# Mutating an antibody Fv against a DUF211 protein

The target was a DUF211 domain-containing protein from Pseudomonadota.

Target sequence: MIKLTRLVLDVLKPHQPNSYAFATRLAEVKPGLVVNLMVVEMDEHTHTIQLEIVGSDIPLDEIEDAINELGGSLHSIDEVQVENTTDDSSVGDA

Starting Fv, numbered sequentially along each chain: VH: QVQLVQSGAEVKKPGASVKVSCKAFGYTFTSYNMHWVRQAPGQGLEWVGWIVLRLGYTNYAQKFQGRVTMTRDTSISTAYMELSRLRSDDTAVYYCARQDIRHKYFGIWGQGTMVTVSS VL: DIQMTQSPSSVSASVGDRVTIACRASESIEKNLNWYQQRPGKAPQLLIYAASTLASGVPSRFSGSGSGTDFTLTINSLQPEDFATYYCQQTYSPFTTFGGGTKLEIK

Modelled complex:
Amino acid sequence: MIKLTRLVLDVLKPHQPNSYAFATRLAEVKPGLVVNLMVVEMDEHTHTIQLEIVGSDIPLDEIEDAINELGGSLHSIDEVQVENTTDDSSVGDA
Amino acid sequence: QVQLVQSGAEVKKPGASVKVSCKAFGYTFTSYNMHWVRQAPGQGLEWVGWIVLRLGYTNYAQKFQGRVTMTRDTSISTAYMELSRLRSDDTAVYYCARQDIRHKYFGIWGQGTMVTVSS
Amino acid sequence: DIQMTQSPSSVSASVGDRVTIACRASESIEKNLNWYQQRPGKAPQLLIYAASTLASGVPSRFSGSGSGTDFTLTINSLQPEDFATYYCQQTYSPFTTFGGGTKLEIK
């Protein structure tokens, strides 16, 4: 089963919400996500940010929707990591 | 069907404030963001700012920073724009517009509210 | 801010003509460009988004093209109802901006 496990995104973010609130809202898209936000460049009205998102099955469409809702503009997907995992159907193993 | 209905025309004196309402029908109000755009008589479209309807975050064009406040009441699916310290060059039609989350276009517009500021 | 420059500011044409309207951005906006039609006394209406995608219900005589900084809106076989002002808009930045408009007058 192919799962998306890591993304690095280039995003143009408005000043509001601030970086903490922006990253928090993205992490709330799904339990288990880890979101790292780095400000790369600051302009008068916007920040260019790099978002690193790590998880076991990252919901890309929902992440993009959340970025867009917050007023961010996704300009590129710079890194993608996928994993071919075994099924979680083996109940007897636990 | 899906529509945005704005409050009626306003006539104001310089120095006053105006608050325009925009009520949404036919869709889930907080699933989209709301922008405000104005148009002075015979002129083009000028973006004023927007509000994240679900969360309440706002961002305003620099020209309006400090004079505009955008709010909403989600219980009645209504967005508001208040402009203070009005000047004669604030005379314009004010539109609310619903922004598509994915493609960012303004697909649904209110009918517009004429605000006239005269001395 | 990303500035959007439209040309011409006005154009006169006849029913059946082909009309082309240009929009230039001050920096690359990739394909983040929308076109709106505003008929006199009415709110703007979306025609095209993502530079070239027709909005639902828009006649196929309208088309958009371009990427980067230079964009065009083309109306093939102009109809009487196309008498309007046309605006481009960039959404590459959260601080969206509109072009100055192009008024299309039917002879």

All structures and effects on binding were predicted by computer, and none was measured.

## 1. VL p.Glu30Asp and p.Ser93Asp

In the starting design, the first reference, VL Glu30 grazed target His75, and VL Ser93 lightly touched target Leu12, Thr46 and Ser73.

Together, the mutations strengthened predicted binding, and both entered the reference. VL Asp30 remained peripheral, while VL Asp93 settled against target Leu12. That closer fit may have helped, although neither mutation was tested alone.

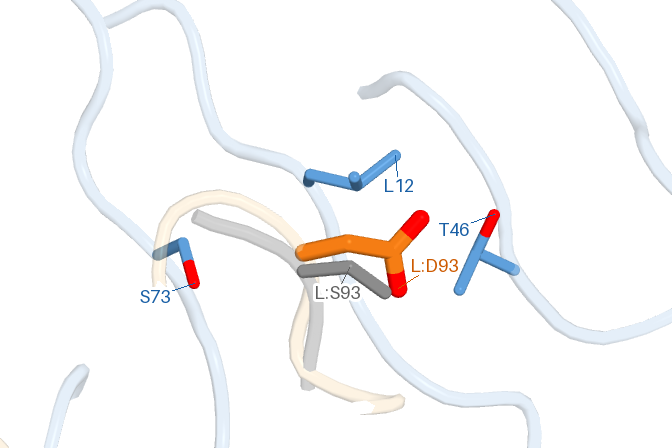
VL p.Ser93Asp, with the old side chain in gray, the new one in orange, and target Leu12, Thr46 and Ser73 in blue. These views use one predicted model apiece and draw its polar contacts as dashes; the text counts only contacts that most of the models share.

## 2. VL p.Pro94Leu and p.Phe95Leu

In CDR-L3, VL Pro94 nestled among target Leu12, Pro14, Thr46 and Gly71, while VL Phe95 covered target His45 and Thr46.

Predicted affinity fell sharply, so the reference stood. VL Leu94 exchanged target Gly71 for Lys13 and Gly72, VL Leu95 missed target Thr46, and several VH contacts shifted. Giving up both a rigid proline and a broad aromatic ring probably changed how the loop sat.

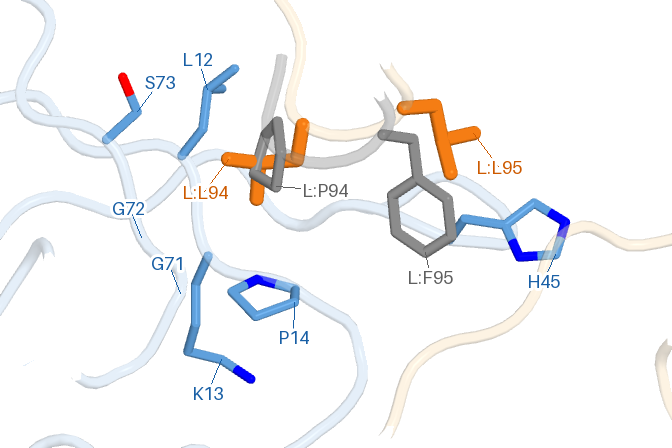
VL p.Pro94Leu and p.Phe95Leu beside target Leu12, Lys13, Pro14 and His45.

## 3. VH p.Arg54Lys and VL p.Pro94Leu

VH Arg54, in CDR-H2, formed a salt bridge with target Glu69, close to the like charge of target Arg25. VL Pro94 occupied the patch around target Leu12 and Pro14.

The change seemed to hurt modelled binding and was dropped. VH Lys54 preserved both charge interactions, whereas VL Leu94 again lost target Gly71. As before, VH Val52 and Tyr57 drew away from target Glu69 and Leu70, suggesting that the leucine disturbed packing beyond its own loop.

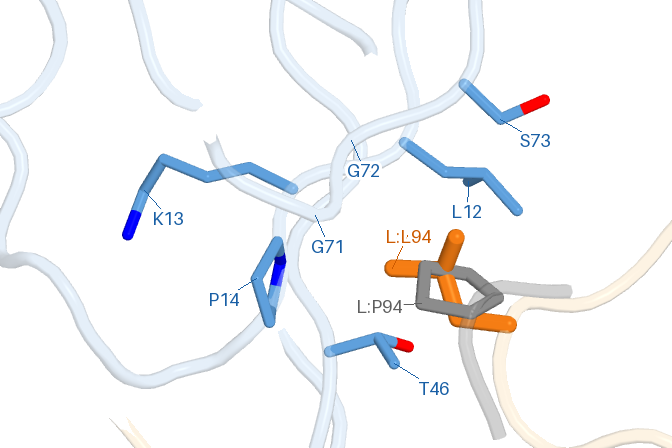
VL p.Pro94Leu with target Leu12, Lys13, Pro14, Thr46 and Gly71.

## 4. VH p.Arg54Glu and VL p.Pro94Val

This variant reversed the VH charge paired with target Glu69 and put a branched side chain where VL Pro94 met target Leu12, Pro14, Thr46 and Gly71.

The pair weakened predicted binding and was discarded. VH Glu54 lost the salt bridge and only skimmed target Arg25, apparently gaining little from that opposite charge. VL Val94 retained most of proline's contacts, but its neighbours VL Asp93 and Phe95 lost their packing against target Leu12 and Thr46, respectively.

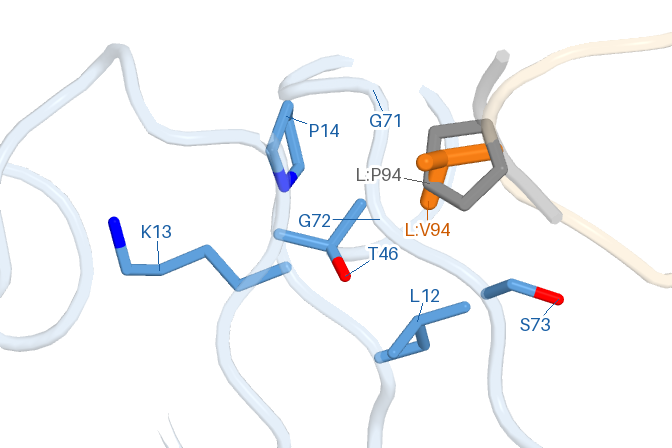
VL p.Pro94Val among target Leu12, Pro14, Thr46 and Gly72.

## 5. VL p.Tyr92His and p.Pro94His

VL Tyr92 hydrogen-bonded through its backbone to target Ser73 and His75, and its side chain both leaned on and hydrogen-bonded to that histidine. VL Pro94 lay against the target's Leu12 patch.

Computed affinity was greatly reduced, and the reference was retained. VL His92 lacked the side-chain hydrogen bond, and VL His94 lost target Leu12 and Gly71. Histidine may have been too short at the first position and too bulky or polar at the second.

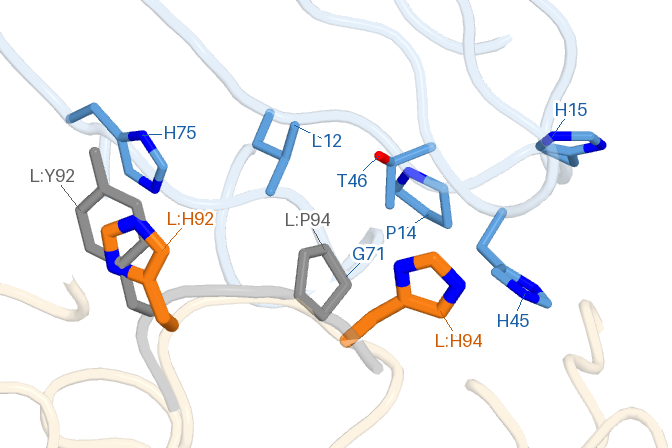
VL p.Tyr92His and p.Pro94His with target Leu12, Pro14, Thr46 and His75.

## 6. VH p.Leu55Tyr and p.Arg102Lys

VH Leu55 scarcely reached target Glu69 and Leu70. In CDR-H3, VH Arg102 formed a salt bridge with target Asp65.

The change appeared to help in the prediction, and this variant became the reference. VH Lys102 kept the bridge, VH Tyr55 lay against target Arg25 and Leu70, and VH Tyr57 gained a hydrogen bond to that arginine. The new ring plausibly filled unused space beside the target helices, though the lysine may also have contributed.

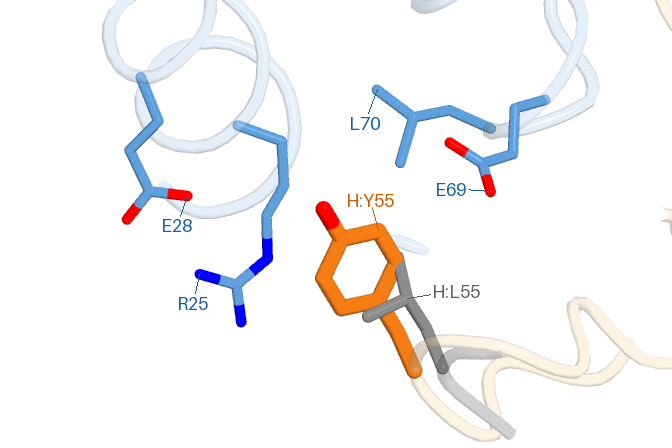
VH p.Leu55Tyr facing target Arg25, Glu28, Glu69 and Leu70.

## 7. VL p.Thr91Ile and p.Tyr92Thr

VL Thr91 only brushed target Ser73, whereas VL Tyr92 engaged both Ser73 and His75 on the target strand.

These mutations weakened modelled binding and were not kept. VL Ile91 stayed marginal, and VL Thr92 held only the backbone bond to target Ser73. A small side chain probably could not replace tyrosine's ring against target His75.

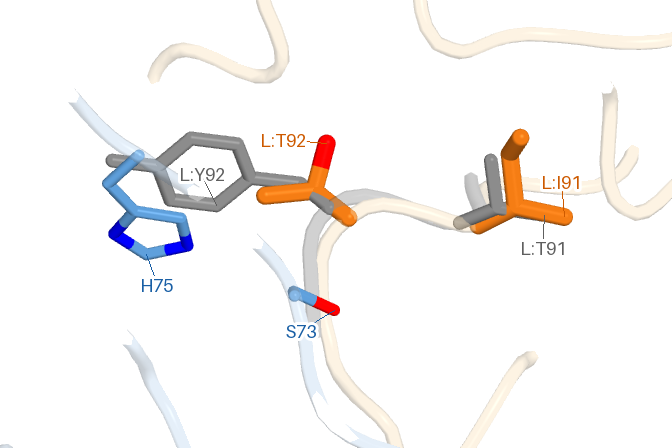
VL p.Thr91Ile and p.Tyr92Thr alongside target Ser73 and His75.

## 8. VH p.Tyr57Ile and VL p.Phe95Arg

VH Tyr57 rested on target Pro17 and Leu70 and hydrogen-bonded to target Arg25. VL Phe95 spanned target His45 and Thr46.

Expected affinity dropped steeply, leaving the reference in place. VH Ile57 touched target Gln16 and Pro17 but lost Leu70 and Arg25, while VL Arg95 kept only target His45. Removing aromatic surface from both chains likely loosened separate parts of the interface at once.

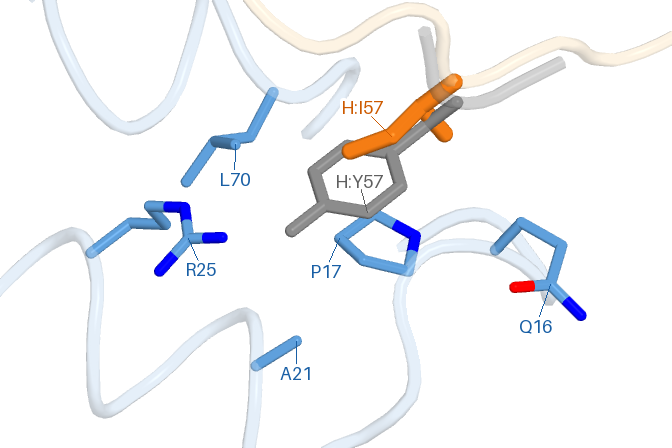
VH p.Tyr57Ile near target Gln16, Pro17, Arg25 and Leu70.

## 9. VH p.Trp50Pro and p.Val52Asn

VH Trp50 packed against target Pro14 and Gly71, and VH Val52 against target Glu69 and Leu70.

The change seemed to benefit predicted binding, and both mutations joined the reference. VH Pro50 had no persistent contact, but VH Asn52 hydrogen-bonded to the backbone of target Glu69, and the VH Lys102 backbone gained a bond to target Asn68. Better polar pairing at this helix end may have outweighed the lost packing. The contacts did not reveal proline's part.

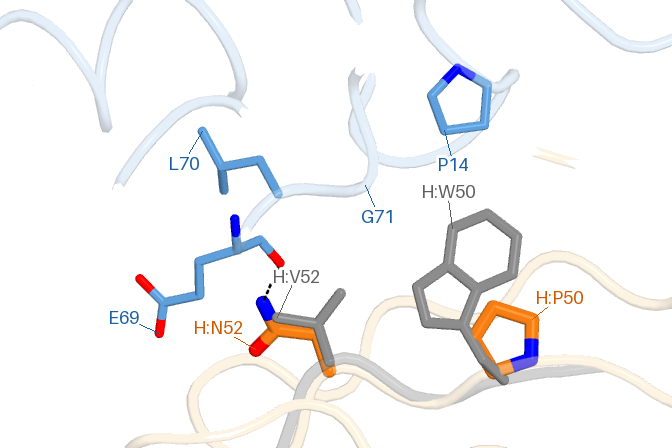
VH p.Trp50Pro and p.Val52Asn with target Pro14, Glu69, Leu70 and Gly71.

## 10. VH p.Arg54Tyr and VL p.Asp93Leu

VH Arg54 supplied the salt bridge to target Glu69, and VL Asp93 sat against target Leu12.

The mutations weakened computed binding and were set aside. VH Tyr54 found no stable partner, and VL Leu93, although hydrophobic, merely grazed target Leu12, Ser73 and His75. The missing charge pair, the looser packing or both could have been responsible.

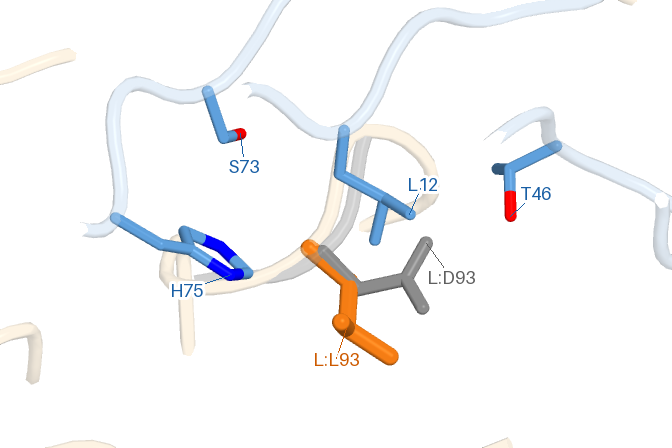
VL p.Asp93Leu beside target Leu12, Thr46, Ser73 and His75.

## 11. VH p.Asn52Tyr and p.Lys104Asn

VH Asn52 bonded to the backbone of target Glu69. VH Lys104 lay along target Asn68 and hydrogen-bonded to it, to target Ser73 and to the target Gly72 backbone.

Predicted affinity declined, and the reference held. VH Tyr52 traded its hydrogen bond for packing with target Pro14, Leu70 and Gly71, while VH Asn104 hardly reached target Asn68. The added ring apparently could not compensate for the lost polar network.

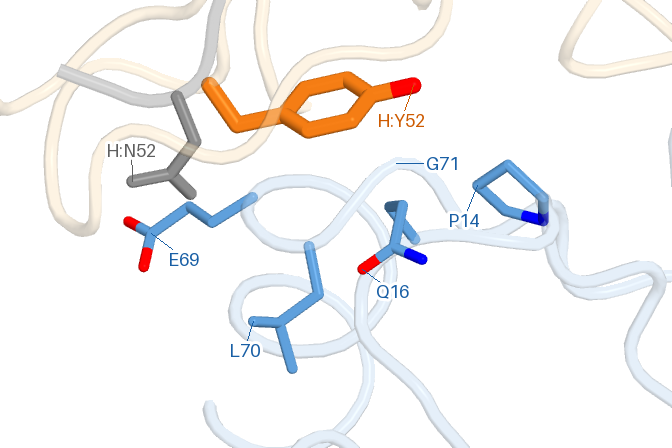
VH p.Asn52Tyr among target Pro14, Glu69, Leu70 and Gly71.

## 12. VH p.Ile101Tyr and VL p.Phe95Leu

VH Ile101 contacted target Asp65 and bonded through its backbone to target Asn68. VL Phe95 covered target His45 and Thr46.

The change appeared to hurt in the model and was not adopted. VH Tyr101 reproduced isoleucine's contacts, but VH Lys102 no longer packed against target Asp65. VL Leu95 again missed target Thr46, which suggested that phenylalanine's reach mattered.

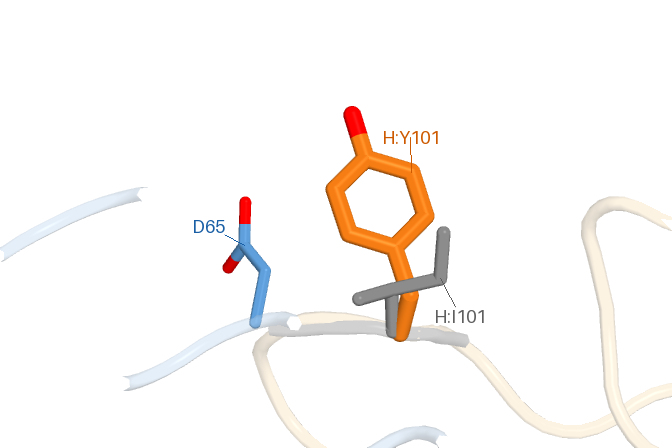
VH p.Ile101Tyr next to target Asp65.

## 13. VH p.Gly56Asp and p.Lys102Arg

VH Gly56 had no lasting target contact. VH Lys102 packed and formed a salt bridge with target Asp65, and its backbone bonded to target Asn68.

The pair left predicted binding about as it was, so the reference was kept. VH Asp56 remained unengaged, and VH Arg102 preserved the polar interactions without the packing. Either positive residue seemed adequate, which indirectly pointed to VH Tyr55 as the likelier contributor in variant 6.

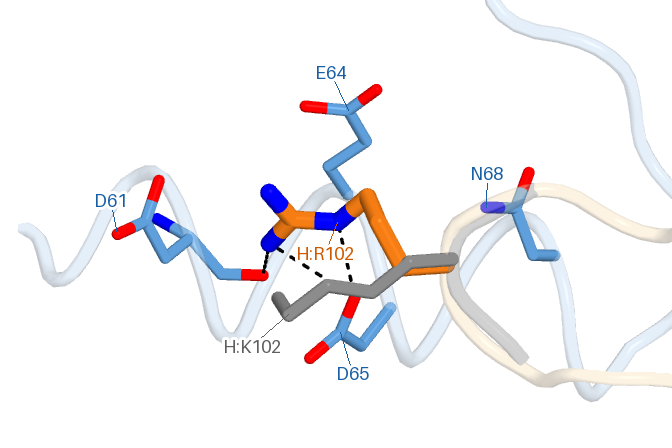
VH p.Lys102Arg facing target Asp61, Glu64, Asp65 and Asn68.

## 14. VL p.Pro94Ser and p.Phe95Val

In this reference, VL Pro94 touched target Leu12, Pro14 and Thr46, and VL Phe95 touched target His45 and Thr46.

Modelled affinity was reduced, and neither mutation was retained. VL Ser94 kept only target Pro14, and VL Val95 only target His45. The smaller side chains probably left this surface underfilled.

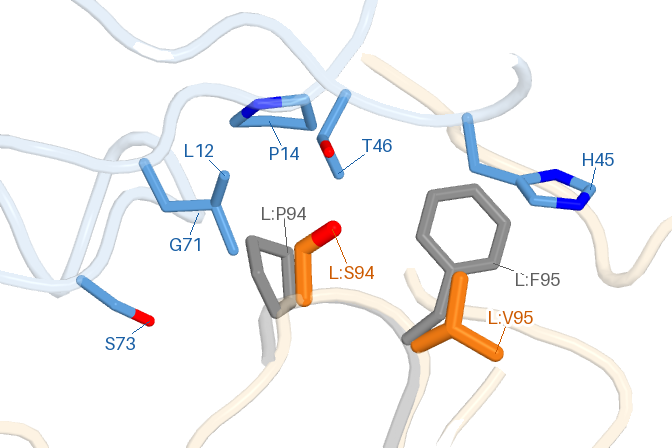
VL p.Pro94Ser and p.Phe95Val with target Leu12, Pro14, His45 and Thr46.

## 15. VH p.Asn33Gly and VL p.Tyr92Phe

VH Asn33, in CDR-H1, rested against target Glu69 and hydrogen-bonded to its backbone. VL Tyr92 held target Ser73 and His75.

The change seemed to hurt predicted binding badly and was rejected. VH Gly33 lost touch with the target. VL Phe92 still lay against target His75, but even its backbone hydrogen bonds vanished, as did those of VH Thr58 and Lys102. Removing polar anchors from both chains may have shifted the whole Fv.

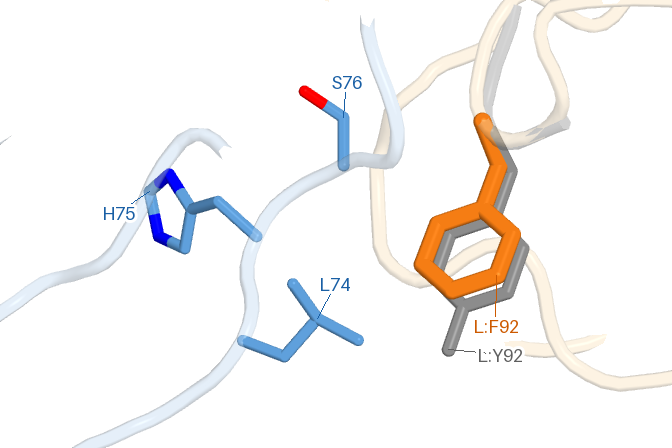
VL p.Tyr92Phe near target Leu74, His75 and Ser76, with the old binder overlaid on the new pose.

## 16. VH p.Tyr55Phe and p.Tyr57Glu

VH Tyr55 leaned on target Arg25 and Leu70. VH Tyr57 contacted target Gln16, Pro17 and Leu70 and hydrogen-bonded to target Arg25.

The mutations weakened expected binding, and the reference stayed. VH Phe55 maintained the packing, while VH Glu57 formed a salt bridge with target Arg25 but lost target Leu70. An exposed charge pair was probably a poor exchange for the ring's nonpolar contact.

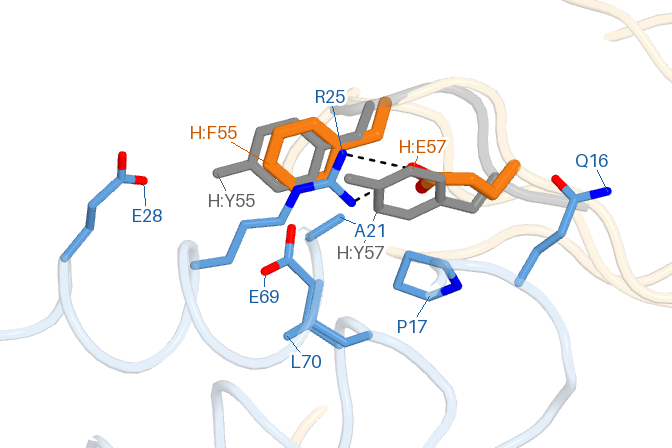
VH p.Tyr55Phe and p.Tyr57Glu beside target Gln16, Pro17, Arg25 and Leu70.

## The resulting design and what the predictions favored

Variant 9 was the best overall, with far better predicted binding than the start. It carried VH p.Trp50Pro, p.Val52Asn, p.Leu55Tyr and p.Arg102Lys, plus VL p.Glu30Asp and p.Ser93Asp.

Final sequence: VH: QVQLVQSGAEVKKPGASVKVSCKAFGYTFTSYNMHWVRQAPGQGLEWVGPINLRYGYTNYAQKFQGRVTMTRDTSISTAYMELSRLRSDDTAVYYCARQDIKHKYFGIWGQGTMVTVSS VL: DIQMTQSPSSVSASVGDRVTIACRASESIDKNLNWYQQRPGKAPQLLIYAASTLASGVPSRFSGSGSGTDFTLTINSLQPEDFATYYCQQTYDPFTTFGGGTKLEIK

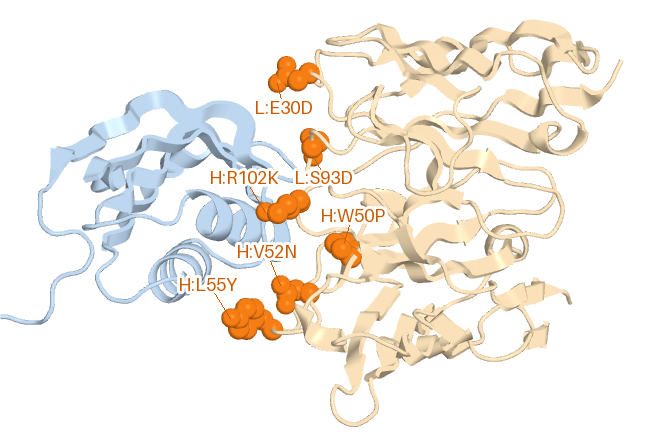
The whole final complex, with the target in pale blue, the binder in pale orange and side chains that differ from the start as orange spheres.

Because mutations came in pairs, preferences at single positions remained inferences. Along the target stretch from Asp65 to Ser73, the predictions favored polar partners: asparagines at VH 33 and 52 for the target Glu69 backbone, arginine at VH 54 for its carboxylate, lysine or arginine at VH 102 for target Asp65, and a long hydrogen-bond donor, lysine, at VH 104.

Elsewhere they favored rings: an aromatic at VH 55 and tyrosine at VH 57 against target Arg25 and Leu70, tyrosine with its hydroxyl at VL 92 for target His75, proline at VL 94 against target Leu12 and Pro14, and phenylalanine at VL 95 across target His45 and Thr46. Tryptophan at VH 50 was dispensable, at least alongside VH Asn52.

The predictions argued against shortening the polar anchors, removing the ring at VH 57, and replacing VL Tyr92, Pro94 or Phe95, since every variant that did so fared worse than its reference.